Scientist: The target is bacterial N(4)-acetylcytidine amidohydrolase: MSQSEITFFQRFEADILLGKKTITIRDESEKDYVPNSVVQVSTYEEGRWFCELKIQSVNAIKFSELSDFHATQENMTLSELKDIIQDIYPNIEKLYVISYEFIG

The starting nanobody, numbered sequentially like the target, is: QLQLQESGPGLVKPSETLSLTCTVSGGSVSNRLYYWGWIRQPPGKGLEWIGHIDHSGRTYYNPSLENRVTISVDTSKNQFSLKLSSVTAADTAVYYCARYAVIMGSPNSTAYRGQGTLVTVSS

This is the structural model for those sequences.
């Protein structure tokens, strides 16, 4: 069964609603989204619903394939992105890029 | 190497204030890429997020606790703290301080936690 909910830190809400943040990078435990499905979006901090997103794609990516595009989506440099991912997931080999569209 | 160490009294009387401090080593409470916060686990229950604070001092609290919770940071000591007022037996739990990376969605999947400290509320 596909996931129908997704959460983000509140700091990302504005960029999601403006269409500026169009991907999220997740580990294997959060990869189970179905392309073309609609998901309900809430903040982590308060659990407050704030929009719906249509899932476009879910693609595996190697840590070594992270690029400036991914870092810009997280509002940081590529060096910072790689450092923080290694801090939280030592020895991670594979991540999942979930691409989506804001629909309301 | 990051280390988070909880400290504070293990026994608190009902109606008083529970007060804990987390000492951070191997990292900085001023780092903009992380939140610093508190989670608790009452006996026989799951983890409950209490709240967190960002590098600028902005706080975010679990709505069920927000009237009783204060989280603060002391950058000169590289520490952050929890105060929970008006405690009852329901506040007995293992309390963990935690660091959350701000780049991903779930606090539970990205949190680095200390070892935890049991706080018992009892007369």
């Amino acid at each position: 069964m596909s996931q129908s909910e997704i959460t983000f830190f509140q700091r990302f809400e504005a960029d999601i609603l403006l269409g500026k943040k169009t991907i999220t990078i997740r580990d294997e435990s959060e990869k189970d989204y179905v392309p073309n499905s609609v998901v309900q979006v809430s903040t982590y901090e308060e659990g407050r619903w704030f929009c719906e997103l249509k899932i476009q794609s879910v693609n595996a990516i190697k840590f070594s394939e992270l690029s400036d595009f991914h870092a810009t989506q997280e509002n940081m440099t590529l060096s910072e992105l790689k450092d923080i991912i290694q801090d939280i997931y030592p020895n991670i080999e594979k991540l999942y890029v979930i691409s989506y569209e804001f629909i309301g | 190497q990051l280390q988070l160490q909880e400290s504070g009294p293990g026994l608190v009387k009902p109606s008083e204030t529970l007060s804990l401090t987390c000492t951070v080593s191997g990292g900085s409470v001023s780092n903009r890429l992380y939140y610093w916060g508190w989670i608790r686990q009452p006996p026989g229950k799951g983890l409950e997020w209490i709240g967190h604070i960002d590098h600028s001092g902005r706080t975010y609290y679990n709505p069920s606790l927000e009237n009783r919770v204060t989280i603060s940071v002391d950058t000169s000591k590289n520490q952050f703290s929890l105060k929970l007022s008006s405690v009852t037996a329901a506040d007995t739990a293992v309390y963990y301080c935690a660091r959350y990376a701000v780049i991903m969605g779930s606090p539970n999947s990205t949190a680095y936690r200390g070892q935890g400290t049991l706080v018992t509320v009892s007369s």

Colleague: Nothing here is made or tested; structures and binding outcomes alike are predictions.

Scientist: How do the binder swaps R32->W, Y34->R, S109->G and T110->N together change engagement with the target?

Colleague: They greatly weaken predicted engagement. In the parent, R32 forms a salt bridge with target E80, Y34 touches target I84 and hydrogen-bonds to D87, and T110 rests on target I88. The mutant has no reliable pose, so I can't single out a cause.

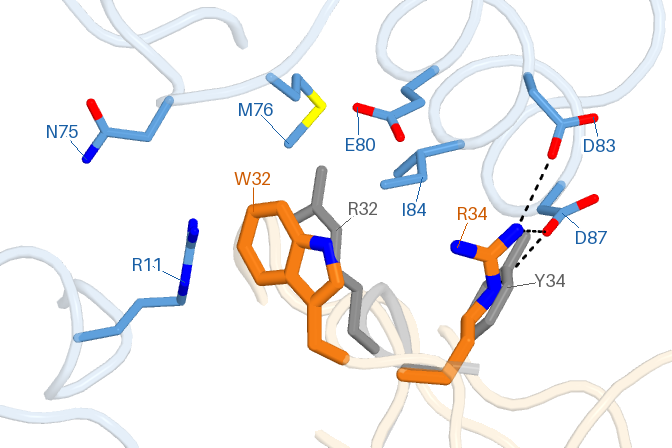
Binder swaps Y34->R and R32->W, old side chains gray and new ones orange, with target residues including E80, I84 and D87 in blue. Here and below, any dashes link polar atoms that lie close in one sampled model; the text counts only contacts that most of the models share.

Scientist: Is S106->L in CDR3 worth keeping?

Colleague: Not especially; predicted binding barely changes, so the parent stays. Leucine lies against target E30, which serine only grazes, but binder M104 loses its contact with target R26.

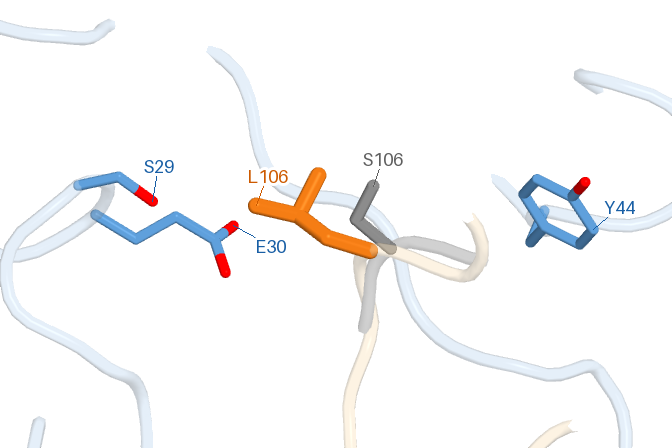
Binder swap S106->L with target S29, E30 and Y44.

Scientist: How does a mutant with L33->K, A101->R, M104->V and G105->M rank against the parent?

Colleague: Far below it in predicted binding, with no dependable placement. The parent's L33 and A101 both touch target I84, and its M104 reaches target I25, R26 and Y89. Putting charges against a hydrophobic surface may hurt, but no swap is isolated.

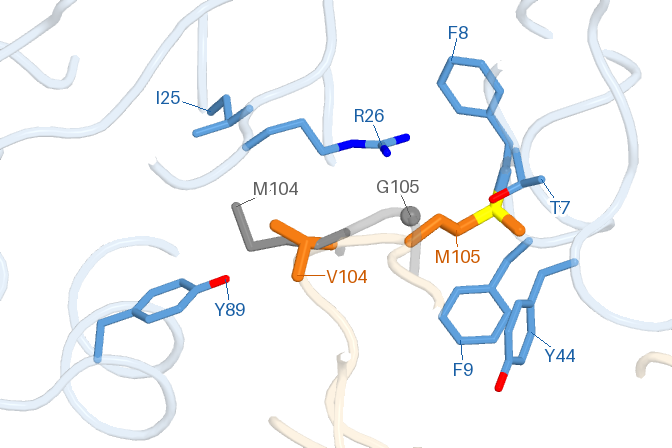
Binder swaps M104->V and G105->M with target T7, I25, R26, Y44 and Y89.

Scientist: Does R99->I improve recognition of the target?

Colleague: No, predicted recognition is about the same, and arginine stays. Isoleucine gives up this CDR3 residue's salt bridge to target D87 and finds no lasting partner, which suggests the bridge is dispensable.

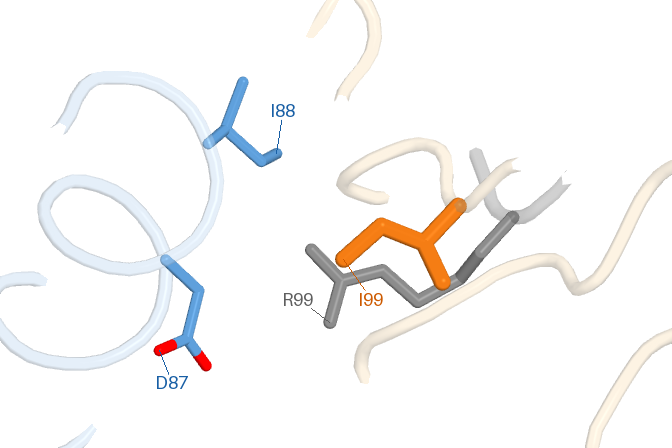
Binder swap R99->I with target D87 and I88.

Scientist: What does M104->F do to engagement?

Colleague: It leaves computed engagement essentially unchanged and isn't kept. The ring retains target I25 and Y89 while trading R26 for I85 and L95. More hydrophobic contact here apparently buys little.

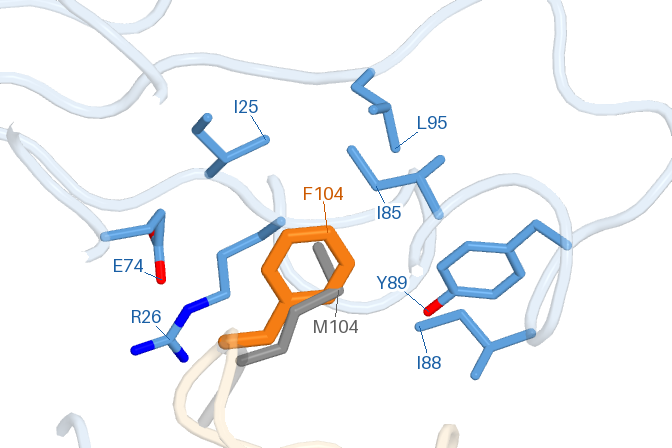
Binder swap M104->F with target I25, R26, I85, Y89 and L95.

Scientist: Would I103->K be worth adopting?

Colleague: No, predicted binding declines. The parent's isoleucine nestles among target M76, I84, I85 and I88. The mutant's pose is uncertain, but burying a charged amine among those nonpolar side chains would probably be costly.

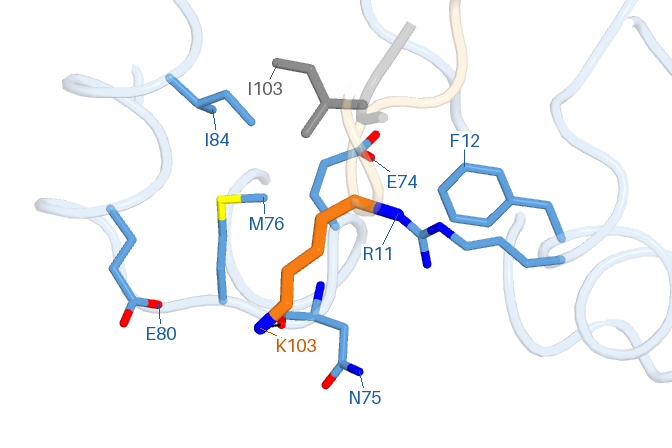
Binder swap I103->K with target E74, M76, E80 and I84.

Scientist: Where does the combination of Y35->W, R99->N, M104->V and T110->W rank?

Colleague: Below the parent in the predictions. Tryptophans add bulk where binder Y35 meets target F9 and binder T110 meets target I88. The other swaps remove the salt bridge to target D87 and shorten the side chain reaching target I25. Without a trustworthy pose, the cause stays open.

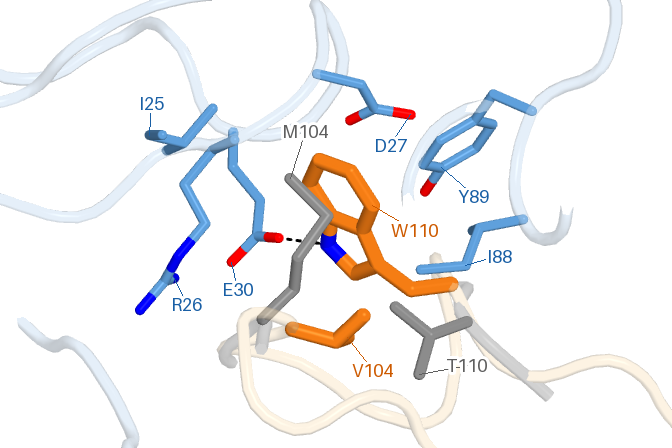
Binder swaps M104->V and T110->W with target I25, R26, I88 and Y89.

Scientist: Does P107->R give better recognition?

Colleague: Yes, predicted recognition improves, and this becomes the parent. Proline sits against target F9 and Y44, whereas arginine only brushes Y44. The gains lie elsewhere: binder M104 forms a backbone-to-backbone hydrogen bond with target F9, binder N108 bonds to target S29, and binder Y60 meets target Q10. Removing proline's rigid ring may let CDR3 settle more favorably.

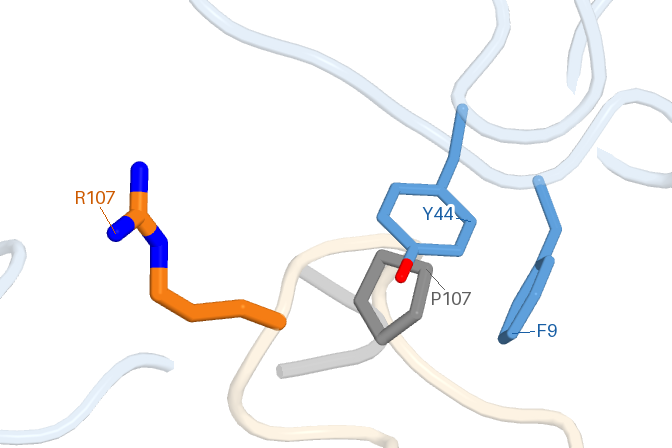
Binder swap P107->R with target F9 and Y44.

Scientist: How does Y35->F in CDR1 affect engagement?

Colleague: Modelled engagement hardly moves, so tyrosine stays. Both rings lean on target F9, and phenylalanine also touches target R11. The hydroxyl seems to matter little.

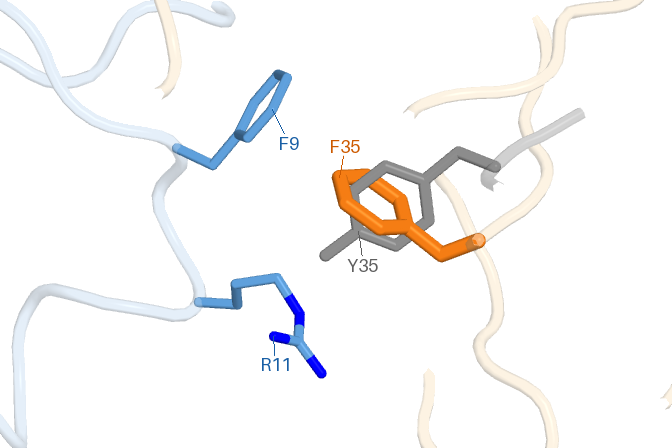
Binder swap Y35->F with target F9 and R11.

Scientist: Is N108->P one to keep?

Colleague: No, predicted binding falls sharply. Asparagine hydrogen-bonds to target D27, S29 and E30; proline loses those bonds and lies against target Y44. Neighboring CDR3 residues also lose hydrogen bonds to target T7, F9 and E30, suggesting that proline distorts the loop.

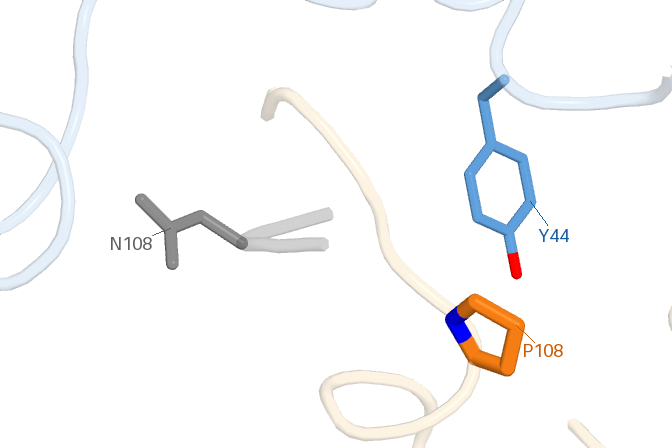
Binder swap N108->P with target Y44, the old binder laid onto the new pose.

Scientist: How does V102->I compare with the parent?

Colleague: It ranks higher in predicted binding and is carried forward. Isoleucine keeps valine's contact with target R11, adds a backbone hydrogen bond to it, and reaches target M76. The extra carbon plausibly fills space beside that methionine. Binder W49 and Y100 also gain contacts with target Y44 and F9, respectively.

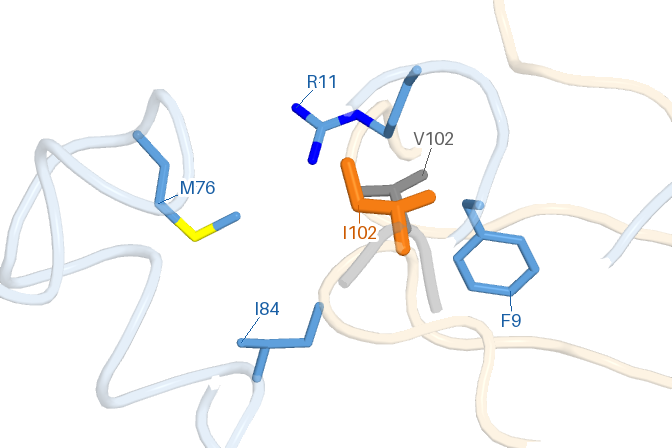
Binder swap V102->I with target F9, R11, M76 and I84.

Scientist: Do R58->I, Y60->R, Y100->W and M104->E together improve recognition?

Colleague: Yes, computed recognition improves, and all four enter the parent. In CDR2, I58 has no steady partner, while R60 keeps tyrosine's contact with target E45 and hydrogen-bonds to target Q10. Binder W100 still covers target F9 and Y44, adding a hydrogen bond to Y44.

Binder E104 keeps the backbone bond to target F9 but leaves methionine's partners, target R26 and Y89. It forms a salt bridge with target K21 and hydrogen-bonds to target T24 and the I25 backbone. Those partners may offset the like charge of target E74 nearby, though no swap can take the credit alone.

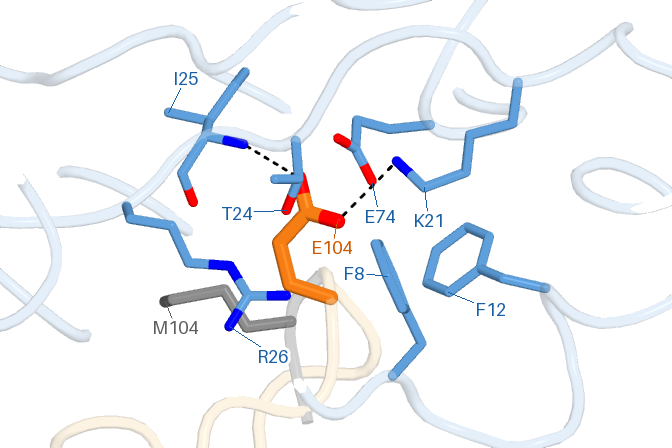
Binder swap M104->E with target K21, T24, I25 and E74.

Scientist: What happens to engagement with I103->F, E104->L, S106->W and N108->Y?

Colleague: It is predicted to weaken greatly. Binder F103 adds contacts with target F12 and L81, but binder L104 loses glutamate's whole polar network, and binder W106 lacks serine's hydrogen bond to target E30. Binder Y108 shifts from target E30 to S29. The added bulk apparently can't replace the polar contacts.

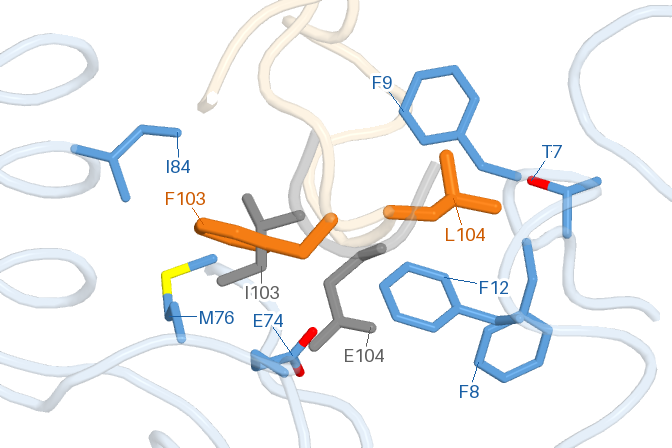
Binder swaps E104->L and I103->F with target F9, F12, E74 and I84.

Scientist: Would L33->F be worth keeping?

Colleague: No, predicted binding drops steeply. This CDR1 leucine touches target E80 and I84, and phenylalanine keeps both while adding M76. The contacts don't explain the drop.

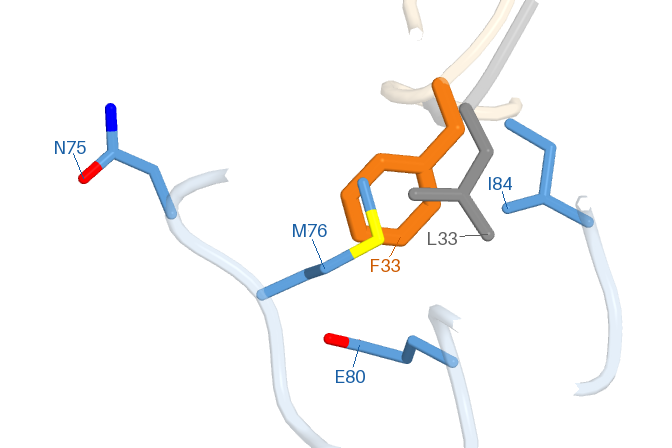
Binder swap L33->F with target M76, E80 and I84.

Scientist: Where does a mutant carrying L33->Y, Y35->G, E104->S and R107->D stand?

Colleague: Far below the parent in predicted binding. Binder Y33 gains a hydrogen bond to target E80, and binder S104 still bonds to target K21 and T24, though without the salt bridge. Glycine abandons target F9. The parent's R107 now hydrogen-bonds to the backbone of target T43 and Y44; aspartate loses those bonds and puts a negative charge near target E30. Any of the swaps could contribute.

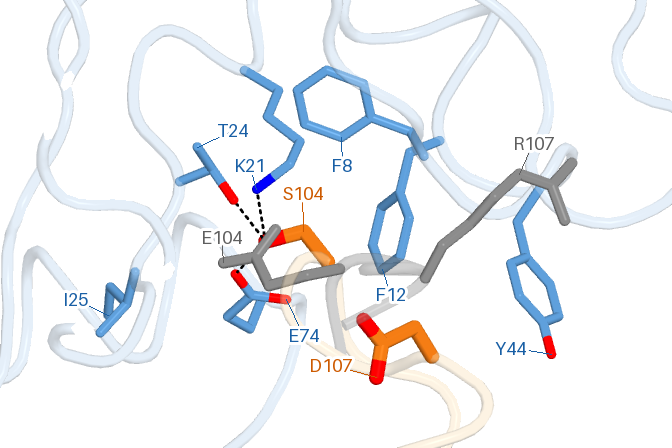
Binder swaps E104->S and R107->D with target K21, T24, Y44 and E74.

Scientist: Does Y35->D improve recognition?

Colleague: No, modelled recognition worsens. Aspartate gains a salt bridge to target R11 but gives up the ring's contact with target F9, and binder R60 and W100 lose their hydrogen bonds. Since phenylalanine is tolerated here, the aromatic contact seems worth more than the charge pair.

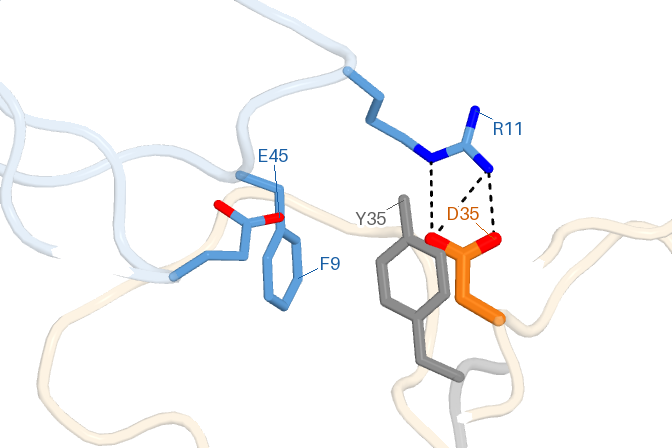
Binder swap Y35->D with target F9, R11 and E45.

Scientist: How does I102->L change engagement?

Colleague: It weakens predicted engagement. Leucine keeps the backbone bond to target R11 but touches target F9 in place of M76, while binder H52 loses its hydrogen bond to target E45. The two side chains are the same size, so the branching position probably matters.

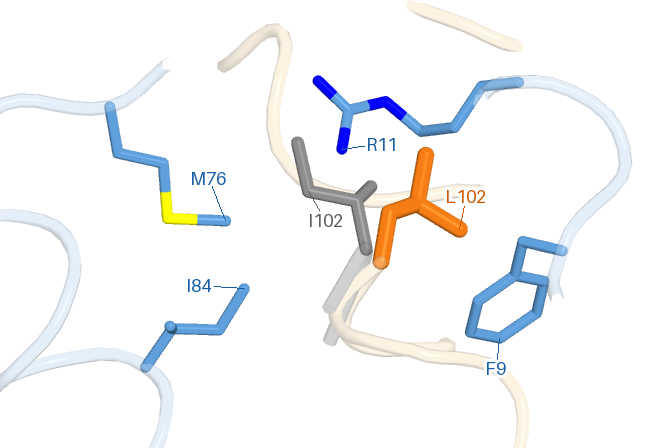
Binder swap I102->L with target F9, R11 and M76.

Scientist: Is E104->I worth adopting?

Colleague: No, computed binding declines. Isoleucine settles against target I88 and Y89, giving up the bonds to target F9, K21, T24 and I25. Binder I102 also loses its backbone bond to target R11. This lone swap supports a role for glutamate's polar network.

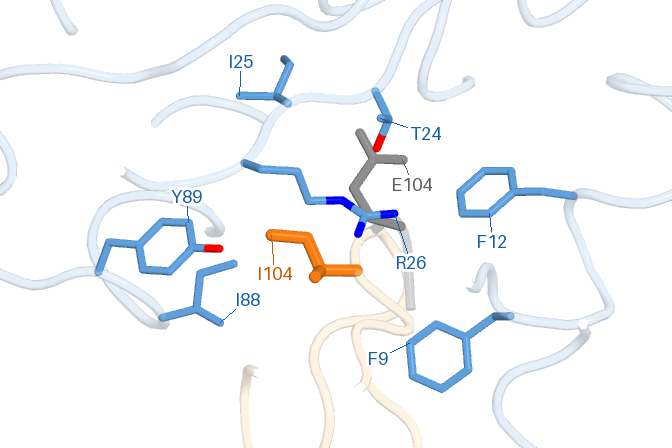
Binder swap E104->I with target F9, T24, I25, I88 and Y89.

Scientist: How does S106->D rank against the parent?

Colleague: Far below it in the predictions. In this parent, serine touches target R26 and hydrogen-bonds to target E30. Aspartate instead sets a negative charge beside E30, and binder R107 and N108 lose contacts too. Leucine is tolerated here in the starting design, so repulsion seems a likelier cause than size.

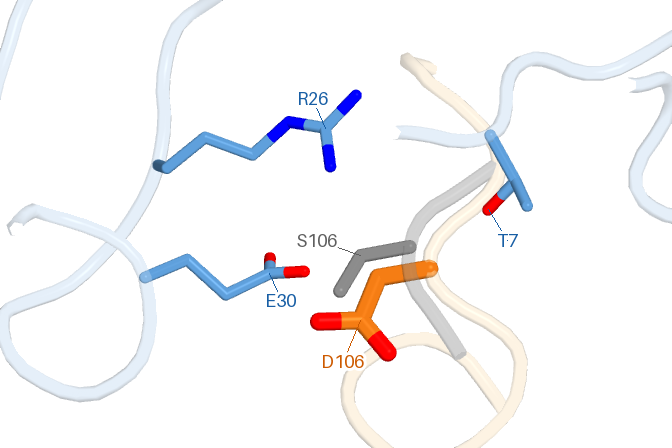
Binder swap S106->D with target T7, R26 and E30.

Scientist: Which design is best overall?

Colleague: The one carrying R58->I, Y60->R, Y100->W, V102->I, M104->E and P107->R. Its predicted binding is far better than the starting design's, and its interface is confidently modelled: QLQLQESGPGLVKPSETLSLTCTVSGGSVSNRLYYWGWIRQPPGKGLEWIGHIDHSGITRYNPSLENRVTISVDTSKNQFSLKLSSVTAADTAVYYCARWAIIEGSRNSTAYRGQGTLVTVSS

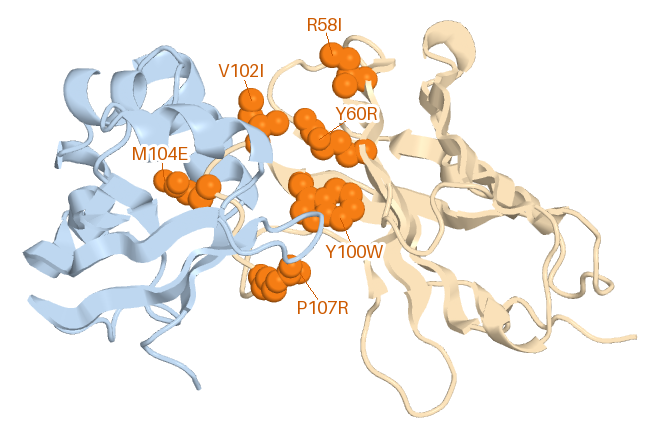
The final complex, with the target pale blue, the binder pale orange and side chains that differ from the start as orange spheres.

Scientist: So what does this target want from a binder?

Colleague: The predictions favor a CDR3 with a hydrophobic stretch followed by a polar one. Binder A101, I102 and I103, helped by L33, cover target M76, I84, I85 and I88 with aliphatic side chains. Binder E104 then pairs with target K21, S106 hydrogen-bonds to target E30, and R107 reaches the backbone of target T43 and Y44, while the loop's own backbone bonds to target T7, F9 and R11. Aromatic rings at binder positions 35 and 100 suit target F9, and binder H52 and R60 add hydrogen bonds to target E45 and Q10.

On the binder, the predictions disfavor lysine at 103, aspartate at 35 or 106, proline at 107 or 108, and isoleucine in place of E104. Even conservative swaps such as L33->F and I102->L lower predicted binding, so shape appears to count alongside hydrophobicity, and an added contact alone is no assurance of a better design.